The target was the pentacotripeptide-repeat region of a PRORP domain-containing protein from Mesangiospermae.

Target sequence: MGLYGCQPNEYTYSYLAKGLCEKGRVSEGIGYYKEMRGKKGLVPTSSTYMILICSLSMERRYEEATEIMFDMLNNSMVPDLLTYKTLLEGICSEGKENEAFELLEEVRKKQGAMGDRTYKNILNGLHFVSQE

Starting minibinder sequence: SLSFEEMAQLIVDDFIRNVSDGIKEVKELIKGMSDEEKIGAIALLILFIIDVTPQLLFKLRVLTALYEAEQARKKKNN

This is the structural model for those sequences.
Amino acid sequence: MGLYGCQPNEYTYSYLAKGLCEKGRVSEGIGYYKEMRGKKGLVPTSSTYMILICSLSMERRYEEATEIMFDMLNNSMVPDLLTYKTLLEGICSEGKENEAFELLEEVRKKQGAMGDRTYKNILNGLHFVSQE
Amino acid sequence: SLSFEEMAQLIVDDFIRNVSDGIKEVKELIKGMSDEEKIGAIALLILFIIDVTPQLLFKLRVLTALYEAEQARKKKNN
């Protein structure tokens, strides 16, 4: 109800979560994200979402990164190419090729989530990674 | 499709565009401001640039990690 005017606000939480992840303190950054989304009902900035997703992916925490990616998409924000590649190619490199391809197609179906050029780039990357 | 260099260029171009847009906004805003108000507006622009610069560096580090992983896979597959 009136929680959006209380301190700290969405920009404070976003700044802390983003800064901690940029410094490699990913679990601490995710903690602020979870408090922000769960207890406060606040929505991160687009840049914060992408840094969270990339940070989790770099730590091989792909399930958590995927959940945050869909939270981002469900709030009408679209990840950039780097964010998509980091997550999807990461899943594929863990030997979960089928899951990576299925996830790509699921995201593709969401209106506005992925243009043709981005899709083709990611698809080619997944095929390359899966050639083990 | 996109090479590592092309992805790096896209990331840098986006950063440049954001900074350029911010500068353009401040230039329009300060028309008619006092000198003290202009200093304040310029300080806010600098703080904005300071905020977006770590994001650029982080994204370039992520891209480098992707490139290195790709090179490692090519080396193993030979």

Every structure and binding effect described here was predicted by computation, not measured.

With R73K, predicted binding improved. Arg73, on the binder's second helix, had rested against the target's Val129. Lysine kept that contact and added hydrogen bonds to the backbones of target Val129 and Gln131, perhaps because its compact amine fitted there better than arginine's broad tip. This mutant became the parent sequence, the design on which further edits were made.

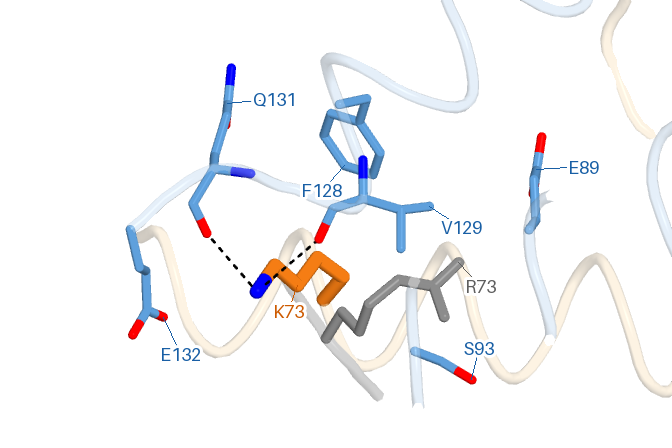
R73K near target Val129 and Gln131, with the old side chain in gray, the new one in orange and target residues in blue. Throughout, dashed lines are the polar contacts of just the one model drawn; the description keeps to bonds found in a majority of the models.

For the L10E+L66M mutant, predicted affinity fell relative to the parent sequence. Position 10, on the first helix, had no stable contact as leucine or glutamate. On the second helix, Leu66 had lain against target Lys85 and Glu89, whereas methionine lay against Lys85 and Thr86. Binder Lys59 also lost touch with target Leu82. Neither edit could be blamed individually, and neither was kept.

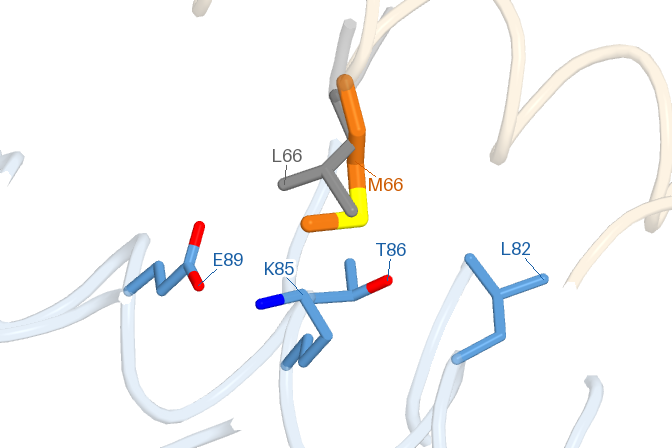
L66M among target Leu82, Lys85, Thr86 and Glu89.

All told, the L10E+V52Q+P54R mutant was predicted to bind about as well as the parent sequence, which stayed in place. Positions 10 and 52 made no lasting contacts before or after. On the second helix, Pro54 had only grazed target Glu22, while arginine formed a salt bridge with it and a hydrogen bond to Tyr15. However, binder Gln55 lost its packing against target Lys18 and Ile51, which may have offset the gain.

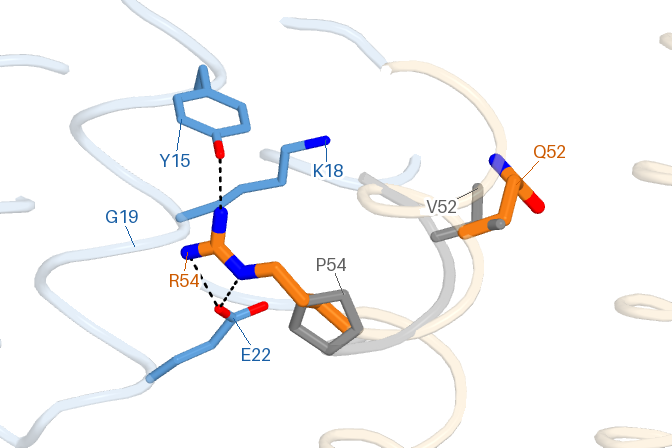
P54R and V52Q with target Tyr15, Lys18 and Glu22.

With I11V+L44A+K59A, predicted binding weakened sharply, and the mutant was dropped. The complex could not be placed reliably, so the new contacts were unknown. Binder Ile11 and Leu44 had only brushed the target, but Lys59 had formed a salt bridge with target Asp80 and packed against Leu82. Alanine offers neither that charge nor that reach, making K59A a plausible cause, although shrinking the other side chains might have loosened the binder's fold.

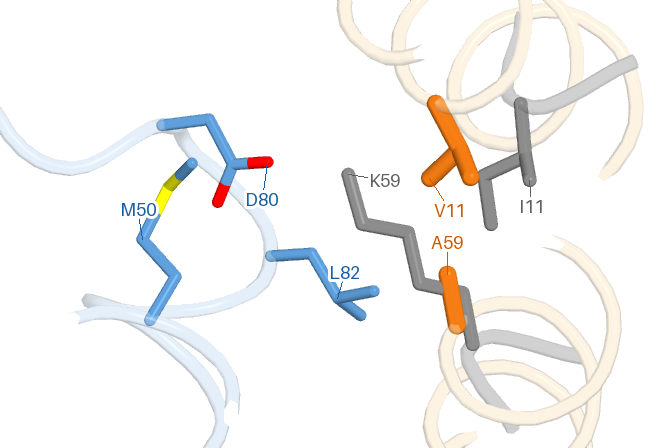
K59A and I11V with target Met50, Asp80 and Leu82.

For L10E alone, predicted affinity stayed level, and the parent sequence was retained. Glutamate again found no steady partner. Elsewhere, binder Glu6 gained a salt bridge to target Arg117, while binder Asp51 lost one to Lys18. The earlier decline with L10E+L66M therefore seemed to involve the methionine or the pairing.

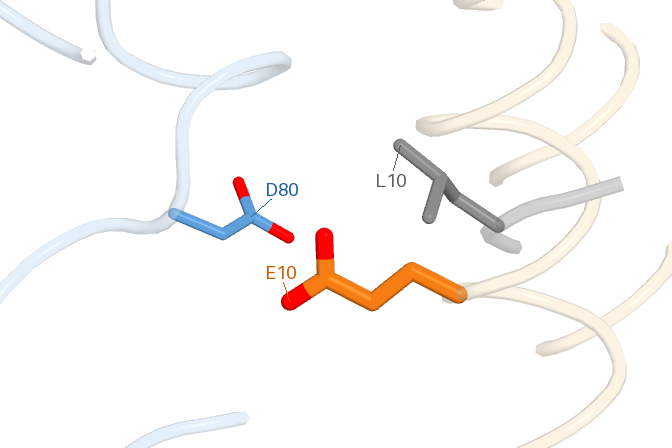
L10E with target Asp80.

Overall, the V62I mutant was expected to bind more weakly and was set aside. Val62, on the second helix, sat among target Cys54, Met58, Leu82 and Thr86, a largely nonpolar patch. Isoleucine touched the same residues, while nearby binder Leu66 shifted from target Lys85 and Glu89 to Thr86. Valine probably filled the space already, leaving little room for another carbon.

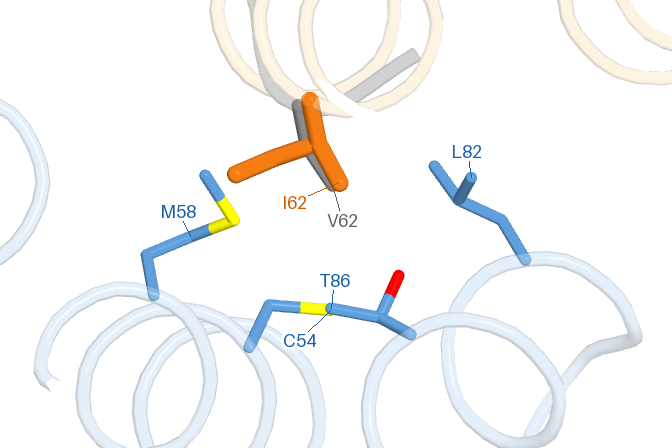
V62I among target Cys54, Met58, Leu82 and Thr86.

With L47Y+L63Y, modelled binding became much weaker, and both second-helix edits were discarded. Leu47 had made no consistent contact with the target, and Leu63 had leaned on target Leu82. No dependable arrangement of the complex emerged, so contacts could not show whether the bulky, polar-tipped rings disturbed the interface or the binder itself.

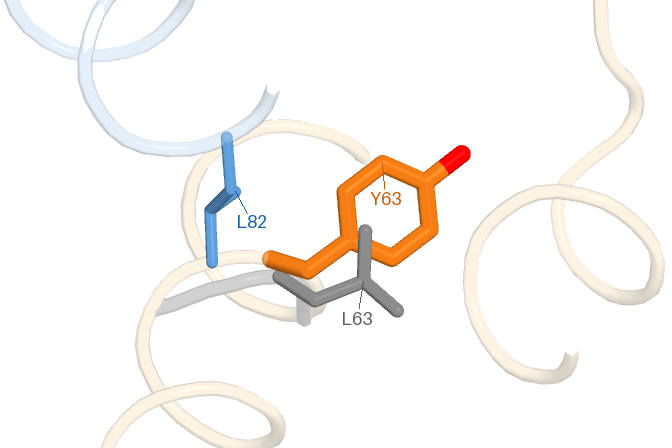
L63Y beside target Leu82.

For the Q55F mutant, computed affinity was essentially unchanged, and the edit was not adopted. The binder's glutamine had lain against target Lys18 and Ile51, while phenylalanine reached Ser47, Met50 and Ile51. The ring suited those nonpolar neighbours, but binder Arg61 lost a hydrogen bond to the backbone of target Glu22, so the changes may have cancelled.

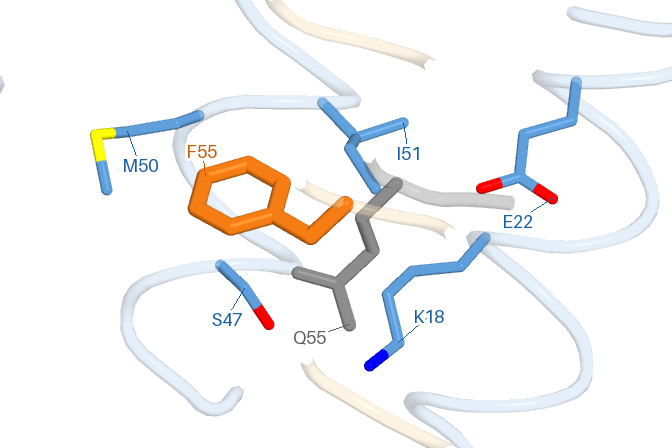
Q55F with target Lys18, Ser47, Met50 and Ile51.

Taken as a whole, the L10E+F48H+P54R mutant was predicted to bind more strongly, and it became the parent sequence. On the second helix, His48 settled against target Leu3, where phenylalanine had made no steady contact. Binder Glu10 only skimmed target Asp80, and Arg54 only skimmed Tyr15 and Glu22. The first helix also engaged more fully: Ser3 hydrogen-bonded to target Asn121, Glu6 paired with Arg117, and Met7 met Lys85. F48H was the edit not seen before, but it was never tested alone, so the credit belonged to the set.

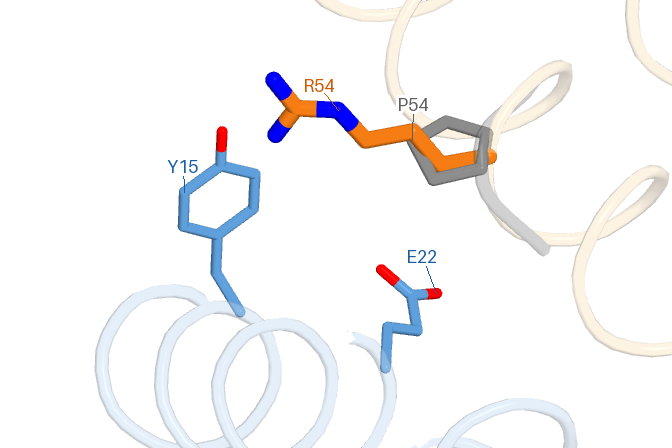
P54R beside target Tyr15 and Glu22.

With Q55S+E70Y, predicted binding improved, and both edits entered the parent sequence. Gln55 had by then been hydrogen-bonded to target Ser47, and serine bonded to Glu22 instead. Late in the second helix, Glu70 had touched target Phe128 while lying close to the similarly charged Glu89. Tyrosine kept the Phe128 contact without the negative charge. Relief of that repulsion was a reasonable explanation, though the edits were not separated.

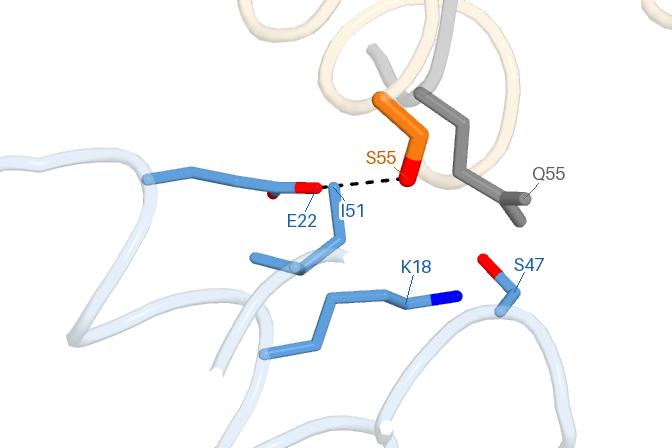
Q55S with target Glu22 and Ser47.

For L66M on this parent sequence, predicted affinity held level, and leucine was kept. Binder Leu66 had touched target Lys85, while the flexible methionine spread across Leu82, Lys85 and Thr86. The wider contact brought no evident benefit. Since Glu10 was present here too, the earlier cost of L10E+L66M apparently depended on the surrounding sequence.

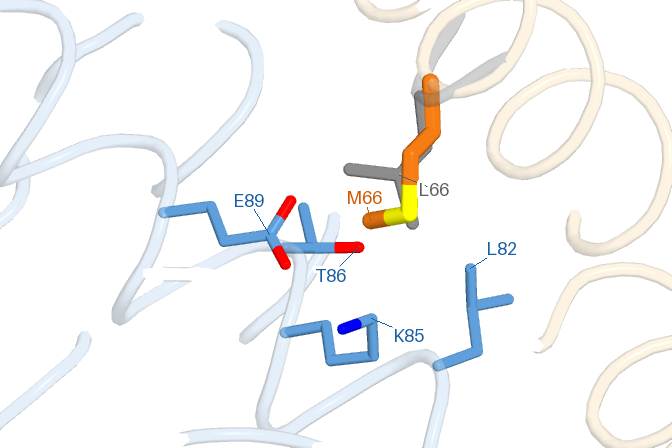
L66M with target Leu82, Lys85 and Thr86.

In sum, the I11L mutant was modelled as binding much as before and was not carried forward. On the first helix, Ile11 had just reached target Leu82, and leucine packed against it more fully. These equally sized nonpolar side chains seemed interchangeable here.

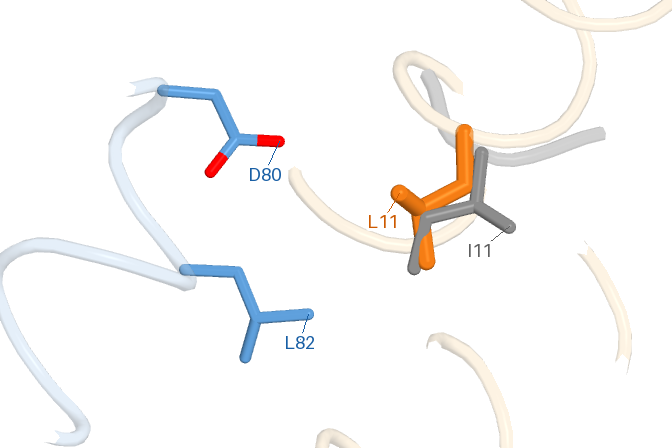
I11L near target Asp80 and Leu82.

With S3H+V62N, predicted binding weakened, and the parent sequence stood. Histidine preserved binder Ser3's hydrogen bond to target Asn121. Asparagine stayed in Val62's site and hydrogen-bonded to target Thr86, but placed a polar amide against Cys54, Met58 and Leu82. The cost of shedding water there may have outweighed the new bond, although S3H could also have contributed.

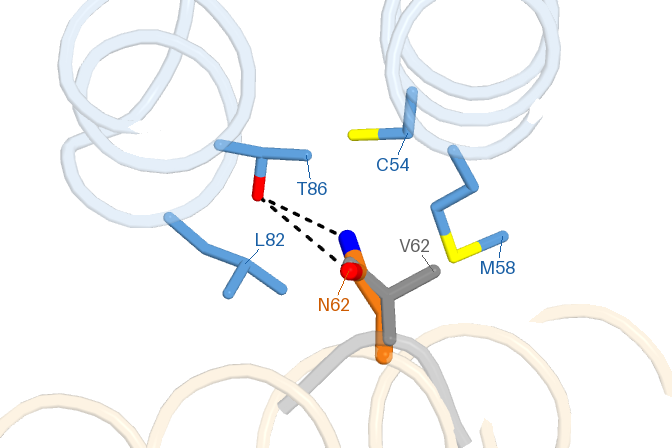
V62N among target Cys54, Met58, Leu82 and Thr86.

For the L44E mutant, expected affinity hardly moved, and the edit was left out. Binder Leu44 had made only glancing contact with target Met1, and glutamate made none that lasted. The position appeared peripheral enough to tolerate a charge.

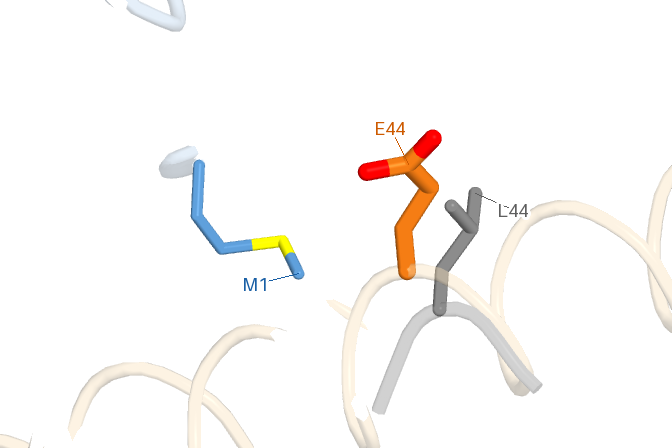
L44E near target Met1.

All told, the I11F+Y70M mutant was predicted to bind far more weakly and was rejected. Phenylalanine pressed against target Leu82, which Ile11 had only brushed, and methionine retained Tyr70's contact with target Phe128. Elsewhere, binder Glu6 lost its salt bridge to target Arg117, and binder Ser55 its hydrogen bond to Glu22. A bulky ring at 11 might have shifted the helices, or the loss of the ring at 70 might have mattered.

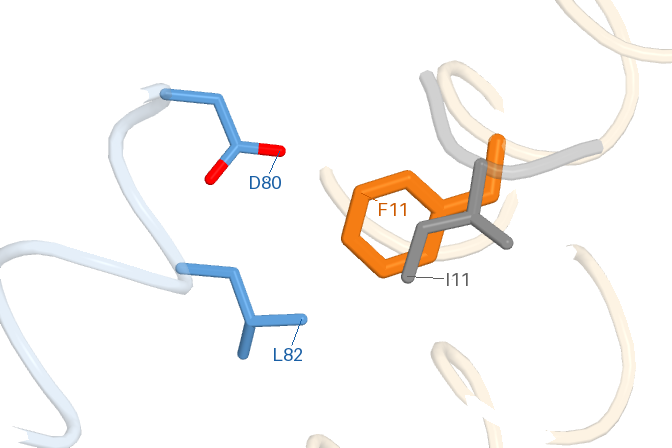
I11F near target Asp80 and Leu82.

With E25M, computed binding held steady, and the parent sequence was unchanged. Glu25, on the first helix, had hydrogen-bonded to the backbone of target Gly2, while methionine lay against Tyr4. Trading a polar contact for a nonpolar one on this terminal loop seemed an even exchange.

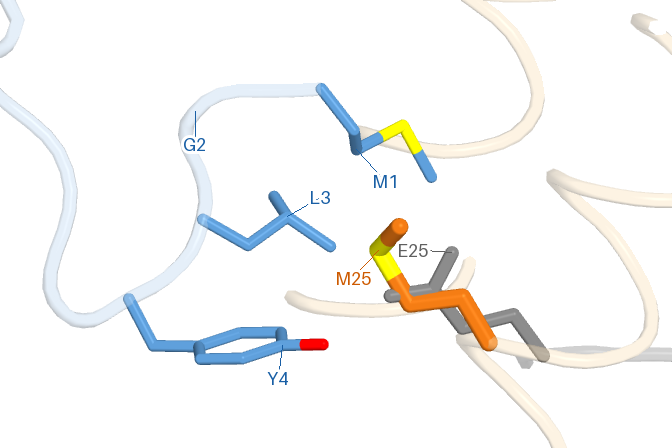
E25M beside target Gly2 and Tyr4.

For the S55E mutant, predicted affinity remained about the same, so serine stayed. The binder gave up its hydrogen bond to target Glu22 and gained a salt bridge to Lys18. With both an acid and a base in reach, this position could apparently switch partners at little cost.

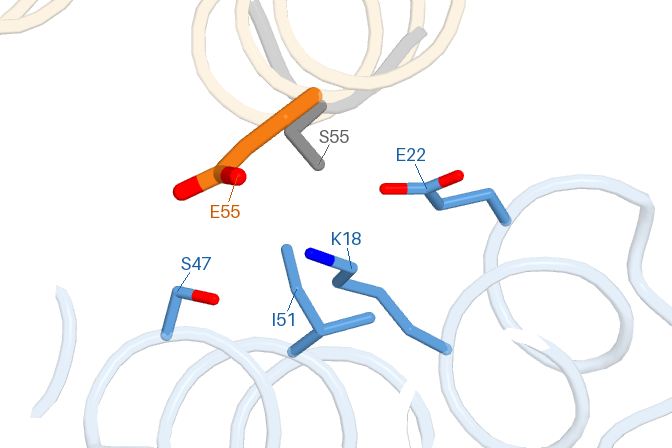
S55E with target Lys18 and Glu22.

On balance, the L44M+L63W mutant was expected to bind no differently, and neither edit was kept. Binder Met44 grazed target Leu3 and Tyr4 instead of Met1, and tryptophan rested on target Leu82 as Leu63 had. Position 63 could thus hold a large ring, so bulk there was unlikely to be the whole explanation for L47Y+L63Y.

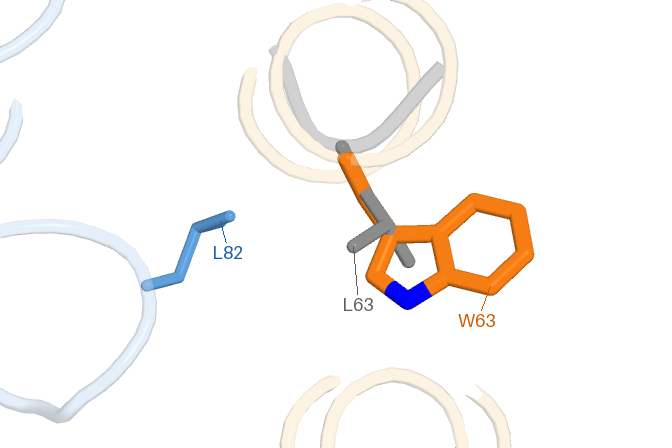
L63W beside target Leu82.

With M7F+F58K, predicted binding fell steeply, and the mutant was discarded. On the first helix, Met7 had touched target Leu81, Leu82 and Lys85, and phenylalanine lost Leu82. On the second, Phe58 had covered target Glu22, Ile51, Cys54 and Ser55, whereas lysine touched only Ile51 and formed no salt bridge with Glu22. Losing that broad aromatic cover was the likelier cause, though it was not isolated.

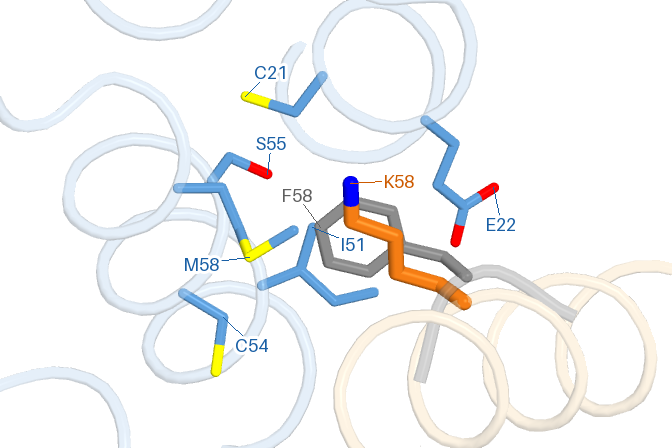
F58K with target Glu22, Ile51, Cys54 and Ser55.

The best design overall carried L10E+F48H+P54R+Q55S+E70Y+R73K and was predicted to bind far more strongly than the starting design.

Final sequence: SLSFEEMAQEIVDDFIRNVSDGIKEVKELIKGMSDEEKIGAIALLILHIIDVTRSLLFKLRVLTALYEAYQAKKKKNN

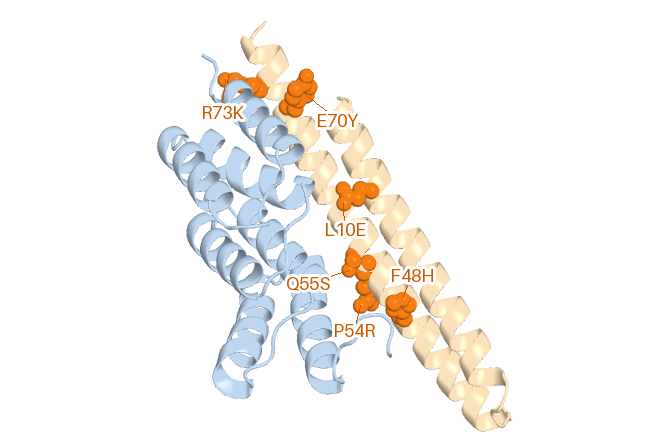
The final complex, with the target in pale blue, the binder in pale orange and side chains that differ from the start as orange spheres.

The predictions favored a nonpolar centre on the binder's second helix: an aromatic Phe58 over target Ile51 and Cys54, and a compact Val62 among Cys54, Met58, Leu82 and Thr86. Binder Met7, Leu63 and Leu66 extended that surface over target Leu81, Leu82 and Lys85. Around it, the favored design matched charges, pairing binder Lys59 with target Asp80, Asp51 with Lys18, and Glu6 with Arg117. Farther along, it used an uncharged Tyr70 against target Phe128, and Lys73 to bond to the backbones of Val129 and Gln131. Binder His48 contacted the target's terminal loop, while positions 25, 44 and 55 tolerated varied chemistry.

The predictions most clearly discouraged enlarging Val62. On the weaker evidence of combined edits, they also argued against a polar residue at 62, a charge at 58, shortening Lys59, an acid at 70 near target Glu89, and the pairs I11F+Y70M and L47Y+L63Y. An added contact often left predicted binding unchanged, especially when it displaced another.